# Reshaping a nanobody against PhoU

The nanobody covers a patch of helices and adjoining loops on PhoU, the phosphate-specific transport system accessory protein from Cyanophyceae. This surface mixes nonpolar side chains, charged groups and exposed backbone.

Target sequence: MTISYSLNESKQFKHRSRRLEQDLLLMGALVEQSFRLAHSSLFQREIGAAEQIPQIDRKIDRFYHQIEIECAELMAIVSPAAQDLRRLSAFMQMVRDLERIGDYAKDISEISLKLFPYPVAHPCLPAIEQMSHHARAMLEASLAALSNLDGTAGPTVHKLDDVVDRAYDEIYQTLASQRNLQGSVEPTILLALTIRHLERMADHATNIAYRVTFIVTGSRKLVKDKGNG

Starting nanobody: QVQLVESGGGLVQAGGSLRLSCAASGSSLRINQMGWYRQAPGKERELVAAIINSGYTYYADSVKGRFTISRDNAKNTVYLQMNSLKPEDTAVYYCNFPIPYRSSTGTRYEDYWGKGTPVTVSS

In silico complex, binder last:
């Protein structure tokens, strides 16, 4: 009786854990979609793309809620092995990282609407577009690492984060050094916010890759904190 | 080479209507967006209305419900129907077509502007 209970509970735990991982990857795909739409809205001036993001954000919020509750339930009713606890702990943190990336994508889309009335193509926009391409590639790589349980992807994603950080610094200096006394400063402010959002999105993508490392190896020393305040 | 020709401005009484048009000419035009800006004396130029390739429309808050933008893609022409005109609508109206081009560092845009058509709304 007791052995049969333990085997049945272990089987149910593994089944629910597999569904939880699938839900996390589906949430990741929605976040990638929001990021793509925000990118198109800002850099391709396709501001109609921003209309789709609130609906996608509601789906992301539902996955966040579902995954958070399921993680808590699995932790509370089964005495999982240490590896299973690492996995559930990582999933709870990844769902938050994904939700934040989705929020930043929404913020970028709102910036695109505020920038749209300004006729002047800003000279920093091409560099910021490349920053966005890198951050999107980082999210894709981190989700691929999760799907494959590739605990070695962290350093590679972190190298891409360094590229984004350098782009942030260079663009920030260009924006801060402008001496435009004729016209609104609002476009400059909005672009400064945009590069901050992209840098934050890249940081969260890097965290996801290192949380996969934690699932596989159990080491918390592999996670690098870029000073997200 | 892109040339924009505006027409339809003039003097009108408050409460009246005007219809502006702007036609673009040039070869190999990929026009993703057509728009109308206005500039009153002593003020900055502001976006009034725009229509993008998908058909999505933008309107400034000050003109919502009174102005309607439309396009005729076959003629590369944008229209602005201005109803219930107010003295505050007095300005020079400019059409604008930001035209995308590809560069080694990403998508760039070049703004093309009309010469402007004056609109005066008298009380």
């Amino acid at each position: 009786m007791t052995i049969s209970y333990s085997l049945n509970e272990s089987k149910q735990f593994k089944h629910r854990s597999r569904r939880l991982e699938q839900d996390l990857l589906l949430m990741g795909a929605l976040v990638e979609q929001s990021f793509r739409l925000a990118h198109s809205s800002l850099f391709q001036r396709e501001i109609g793309a921003a209309e789709q993001i609130p609906q996608i954000d509601r789906k992301i919020d539902r996955f966040y809620h579902q995954i958070e509750i399921e993680c808590a339930e699995l932790m509370a009713i089964v005495s999982p092995a240490a590896q299973d606890l690492r996995r559930l702990s990582a999933f709870m943190q990844m769902v938050r990282d994904l939700e934040r990336i989705g929020d930043y994508a929404k913020d970028i889309s709102e910036i695109s609407l505020k920038l749209f009335p300004y006729p002047v193509a800003h000279p920093c926009l091409p560099a910021i577009e490349q920053m966005s391409h890198h951050a999107r590639a980082m999210l894709e790589a981190s989700l691929a690492a999760l799907s494959n349980l590739d605990g070695t992807a962290g350093p590679t994603v972190h190298k891409l984060d360094d590229v984004v950080d350098r782009a942030y610094d260079e663009i920030y200096q260009t924006l801060a050094s402008q001496r435009n006394l004729q016209g609104s400063v609002e476009p400059t402010i909005l672009l400064a916010l945009t590069i901050r959002h992209l840098e934050r999105m890249a940081d969260h993508a890097t965290n996801i890759a290192y949380r996969v490392t934690f699932i596989v190896t159990g080491s918390r020393k592999l996670v690098k904190d870029k000073g997200n305040g | 080479q892109v040339q924009l020709v505006e027409s339809g401005g003039g003097l009108v009484q408050a409460g009246g209507s005007l219809r502006l048009s702007c036609a673009a000419s040039g070869s190999s035009l990929r026009i993703n967006q057509m728009g109308w800006y206005r500039q009153a004396p002593g003020k900055e130029r502001e976006l009034v209305a725009a229509i993008i390739n998908s058909g999505y429309t933008y309107y400034a808050d000050s003109v919502k419900g009174r102005f309607t933008i439309s396009r005729d893609n076959a003629k590369n022409t944008v229209y602005l129907q201005m109803n219930s005109l107010k003295p505050e609508d007095t300005a020079v109206y400019y059409c604008n077509f930001p035209i995308p081009y590809r560069s080694s560092t990403g998508t760039r845009y070049e703004d093309y502007w009309g010469k402007g058509t004056p609109v005066t709304v008298s009380s």

All structures and binding outcomes here are computed rather than measured. Numbering is sequential along each chain and follows no antibody scheme. Residues belong to the nanobody unless marked as the target's.

At the start, Q33, L47, A50, I52 and Y58 surround target F116, while Y56 lies against target I47, G48 and E51. Each variant is built on the working design, the best one so far, and compared with it.

## P100R

Problem. Is the P100R variant expected to keep, gain or lose binding?

Solution. It is likely to gain binding. In CDR3, proline makes no steady contact, whereas arginine forms a salt bridge with target E129. Y109 also gains a hydrogen bond to that glutamate and packing against target L125 and P126, although R108 leaves the latter. The charge pairing and added packing plausibly both help. This variant becomes the working design.

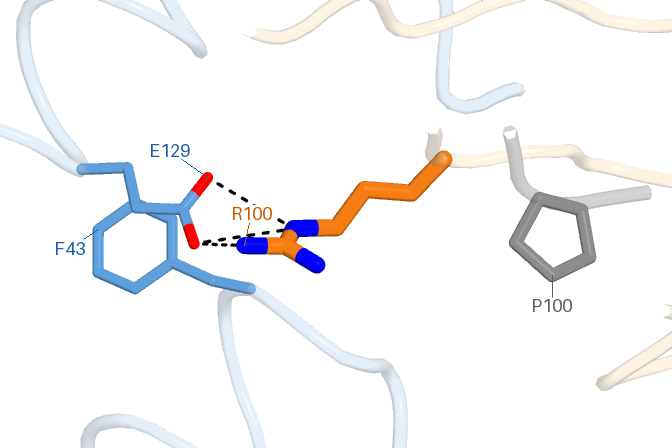
P100R is shown near target F43 and E129, with the old side chain gray, the new one orange and target residues blue. These views use one predicted model apiece and draw its polar contacts as dashes; a bond that most other predictions lack is treated as absent in the text.

## I52L/Y58M/P98I

Problem. What consequence does I52L/Y58M/P98I have for predicted binding?

Solution. Predicted binding becomes much weaker. Beforehand, I52 and Y58 in CDR2 share target F116, and P98 in CDR3 touches target R45 and V120. The variant cannot be placed reliably on the target, so contacts cannot show which replacement is responsible. It is dropped.

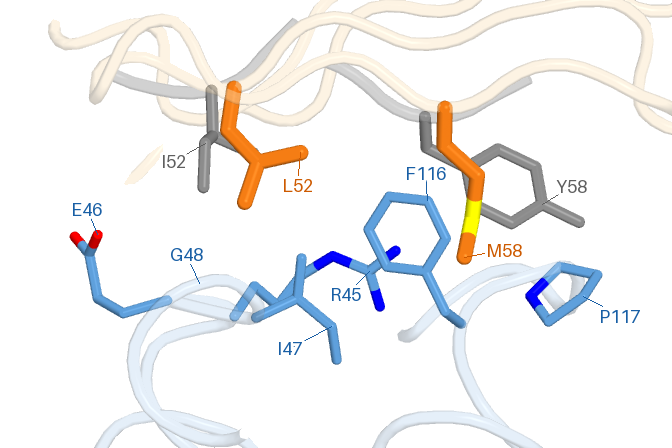
I52L and Y58M are shown with target R45, E46, I47, G48, F116 and P117.

## G106V

Problem. Is G106V a neutral change as far as binding goes?

Solution. Yes, it is predicted to be about neutral. Unlike glycine, this CDR3 valine rests against target P126, E129 and Q130. Nearby, T105 and T107 gain hydrogen bonds to target H133 and E129, respectively. However, the R100 salt bridge and some Y109 packing disappear, so gains and losses may cancel. The working design stays.

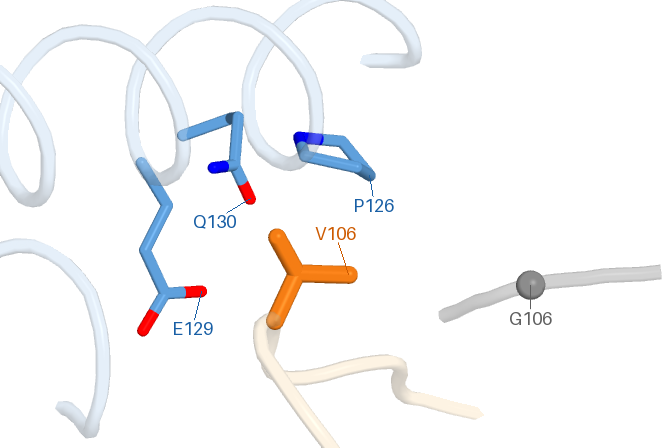
G106V is shown with target P126, E129 and Q130, the old binder overlaid on the new pose.

## D111Q

Problem. True or false: with D111Q, the nanobody is expected to bind less well than the working design.

Solution. True, predicted binding falls. This CDR3 aspartate hydrogen-bonds to the backbone of target V120 and A121. Glutamine keeps only the first bond and stops packing against target V120, as does P98. A short carboxylate probably fits this loop better than a longer, neutral amide. D111 stays.

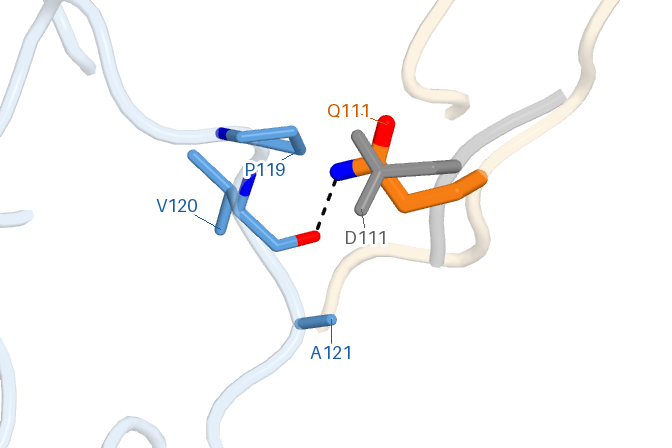
D111Q is shown with target P119, V120 and A121.

## I52L/G106V/Y109L

Problem. Should we expect I52L/G106V/Y109L to keep, gain or lose binding?

Solution. A gain is likely. L52 preserves isoleucine's contacts with target E46 and F116, and V106 adds packing against target E129 and Q130. L109 gives up tyrosine's contacts with target L125, P126 and E129, and lies against target R45 and V120.

N32, T105 and T107 gain hydrogen bonds, while R100 loses its salt bridge. Since G106V alone is about neutral, the smaller residue at 109 may help the loop settle, but no single replacement can be credited. All three are carried forward.

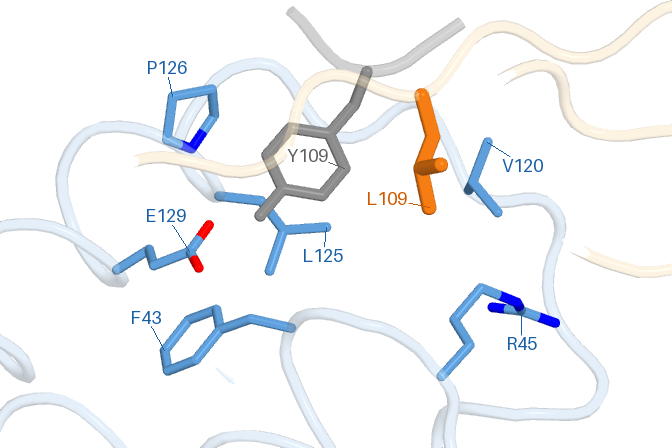
Y109L is shown with target F43, R45, V120, L125, P126 and E129.

## D111Q alongside L52, V106 and L109

Problem. What does D111Q do to predicted binding in this new setting?

Solution. Modelled binding becomes much weaker. Aspartate touches target P119 and V120 and bonds to the latter's backbone, but glutamine offers only a bond to the backbone of target P119. N32 and Y37 also lose hydrogen bonds, suggesting that the disturbance spreads. Aspartate is again retained.

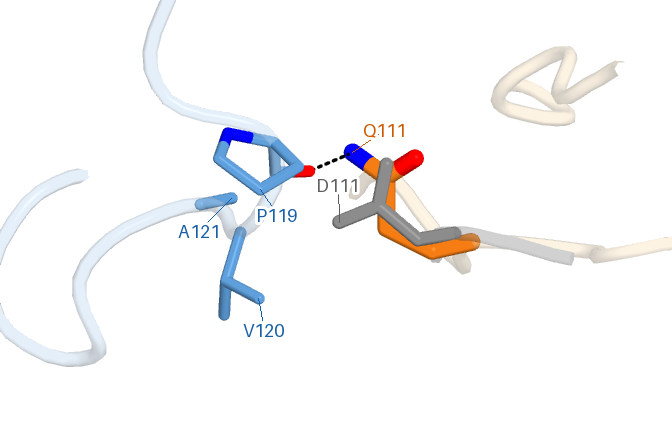
D111Q is drawn beside target P119, V120 and A121.

## Y56K/V106Y/T107R

Problem. Is Y56K/V106Y/T107R neutral for binding?

Solution. No, it is predicted to be highly detrimental. In the working design, Y56 bonds to target E51, while V106 and T107 engage target E129. Positive side chains might seem suited to these glutamates, yet no dependable bound arrangement emerges, leaving the cause unresolved. The variant is set aside.

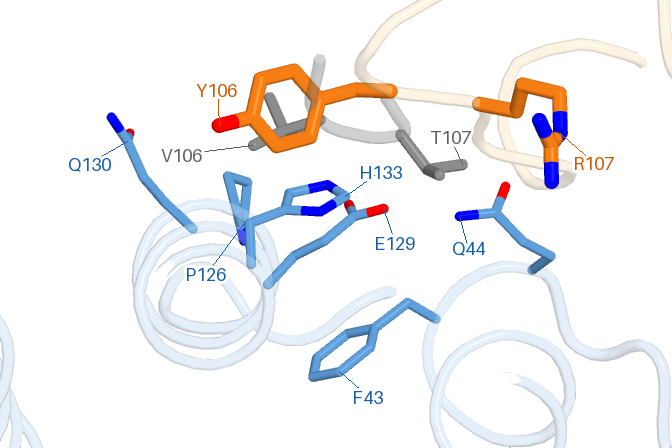
V106Y and T107R are shown with target F43, Q44, P126, E129, Q130 and H133.

## P98V

Problem. True or false: P98V lowers predicted binding relative to the working design.

Solution. False, the nanobody is now expected to bind better. Both residues touch target V120. Elsewhere, T107 gains packing against target Q44, and Q33 loses packing against target R45. These shifts do not clearly explain the gain, though removing proline's ring may let CDR3 sit more comfortably. V98 joins the working design.

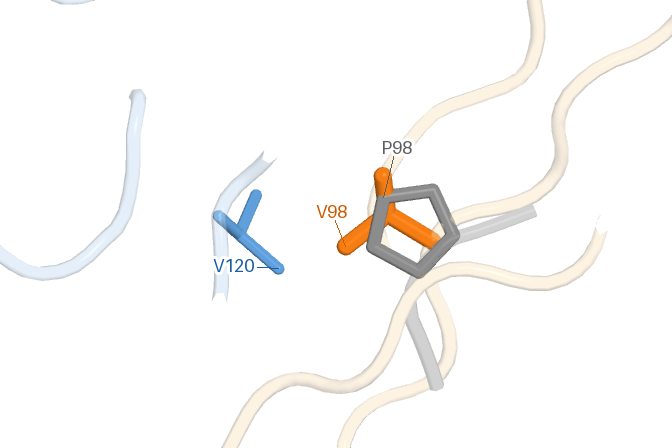
P98V is shown with target V120.

## L52K

Problem. Would the L52K variant be expected to keep, gain or lose binding?

Solution. It is likely to lose binding. Lysine retains leucine's contacts with target E46 and F116, and adds packing and a backbone hydrogen bond at target R45. It also brings a positive charge close to that arginine, and repulsion may outweigh the additions. Leucine stays.

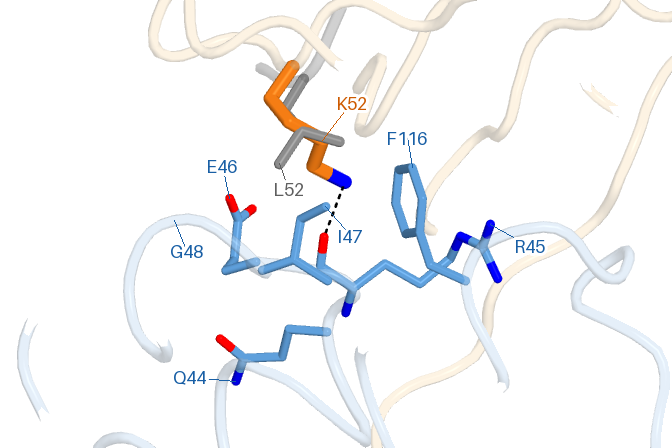
L52K is shown with target Q44, R45, E46, I47, G48 and F116.

## Q33N/L52H/T105Y

Problem. How does Q33N/L52H/T105Y affect predicted binding?

Solution. Computed binding becomes far weaker. In CDR1, the shorter N33 still touches target F116 but lacks glutamine's hydrogen bond to target R45. H52 trades target E46 for contacts with target R45 and I47, while Y56 and Y58 lose some packing. Y105 adds packing against target H133. The losses around CDR1 and CDR2 may dominate, though the replacements' effects cannot be separated. None is kept.

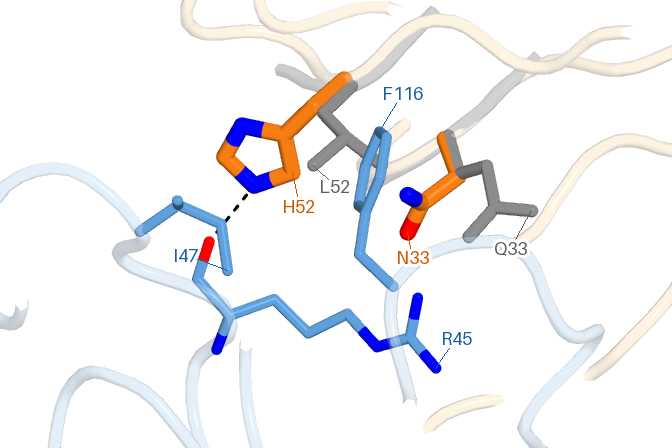
L52H and Q33N are shown with target R45, I47 and F116, the old binder overlaid on the new pose.

## L52M/Y56F/R100N

Problem. As far as binding goes, is L52M/Y56F/R100N neutral?

Solution. No, it is predicted to be detrimental. M52 keeps target F116 but exchanges target E46 for R45. F56 preserves the ring's packing but lacks the hydroxyl that bonds to target E51. N100 loses arginine's glancing contact with target Q44, and V106 and T107 shed some packing. Any of these could contribute, and the working design stands.

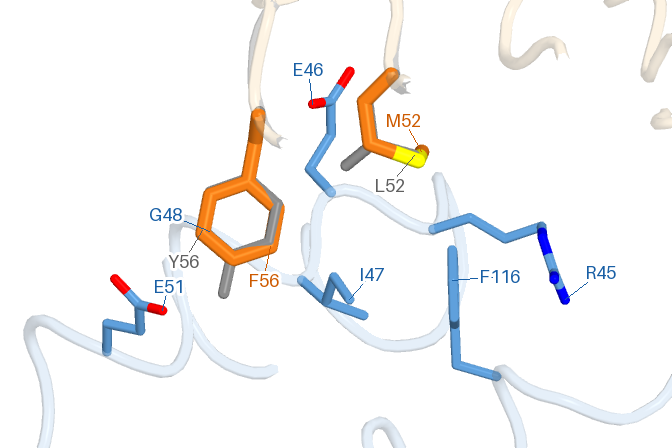
Y56F and L52M are shown with target R45, E46, I47, G48, E51 and F116.

## L109Y

Problem. True or false: with L109Y, the nanobody is expected to bind less well than the working design.

Solution. True, and the predicted loss is large. The restored tyrosine keeps leucine's contacts with target R45 and V120 and adds bonds to the backbone of target F43 and Q44. However, N32 loses its bond to target Q44, and T107 stops packing against target F43 and Q44. The larger ring appears to displace useful neighbours in this setting, so leucine remains.

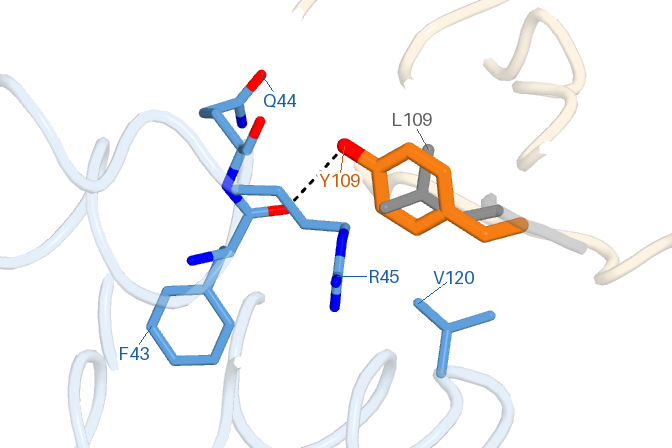
L109Y is shown with target F43, Q44, R45 and V120.

## Y58F

Problem. Is the Y58F variant expected to keep, gain or lose binding?

Solution. It is likely to keep about the same binding. Either ring lies against target I47 and F116, suggesting that the hydroxyl contributes little here. The working design retains tyrosine.

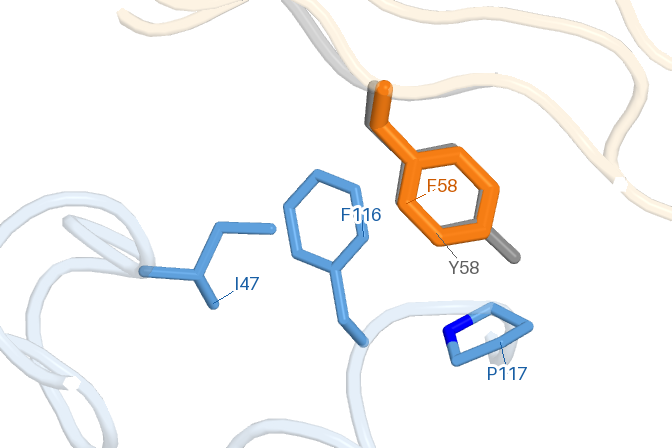
Y58F is shown with target I47, F116 and P117.

## N32S/Y58L/R100E

Problem. What consequence does N32S/Y58L/R100E have for predicted binding?

Solution. Predicted binding becomes weaker. S32 in CDR1 loses asparagine's bond to the backbone of target Q44, and L58 reaches target F116 but no longer target I47. E100 makes no steady contact where arginine only grazes the target. V106 and W113 also lose packing. Shorter reach at 32 and 58 is a plausible cause, but neither replacement is tested alone. The variant is dropped.

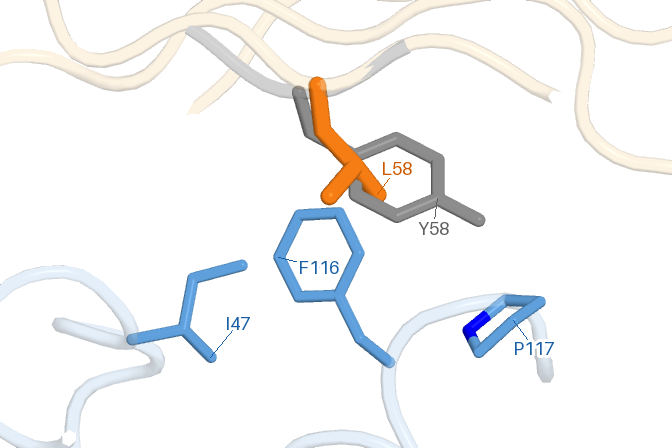
Y58L is shown with target I47, F116 and P117.

## What PhoU asks of a binder

The best design overall carries I52L/P98V/P100R/G106V/Y109L. Its interface is modelled with confidence, and it is predicted to bind far better than the starting nanobody.

Final sequence: QVQLVESGGGLVQAGGSLRLSCAASGSSLRINQMGWYRQAPGKERELVAAILNSGYTYYADSVKGRFTISRDNAKNTVYLQMNSLKPEDTAVYYCNFVIRYRSSTVTRLEDYWGKGTPVTVSS

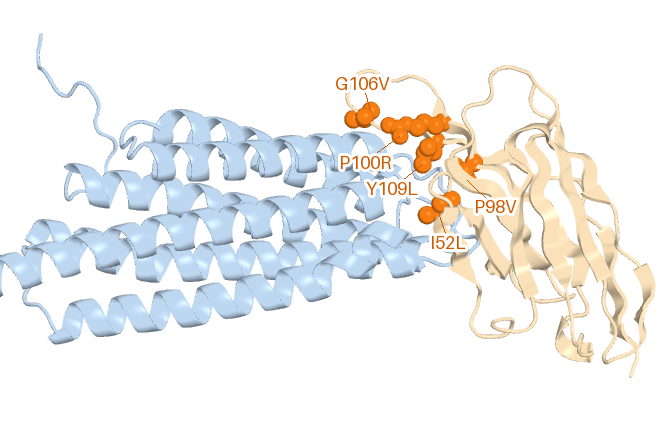
The final complex shows the target in pale blue and the binder in pale orange, with side chains that differ from the start as orange spheres.

The predictions favor an uncharged enclosure for target F116, built from Q33, L47, A50, leucine or isoleucine at 52, and tyrosine or phenylalanine at 58. In CDR3, they favor compact nonpolar side chains: V98 and L109 against target V120, in combination with V106 against target P126 and E129. R100 helps early, but its salt bridge is absent from the final interface.

Among polar contacts, aspartate at 111, bonded to the backbone of target V120, has the clearest support. The favored design also keeps hydrogen bonds from N32, Q33, Y56 and T107 to target Q44, R45, E51 and E129, respectively, although those positions are varied only in combinations.

The predictions disfavor glutamine at 111, lysine at 52 beside target R45, and a return to tyrosine at 109 in the remodelled loop. The last two both form new hydrogen bonds yet lower predicted binding, so each new contact should be weighed against nearby charges and the contacts it displaces.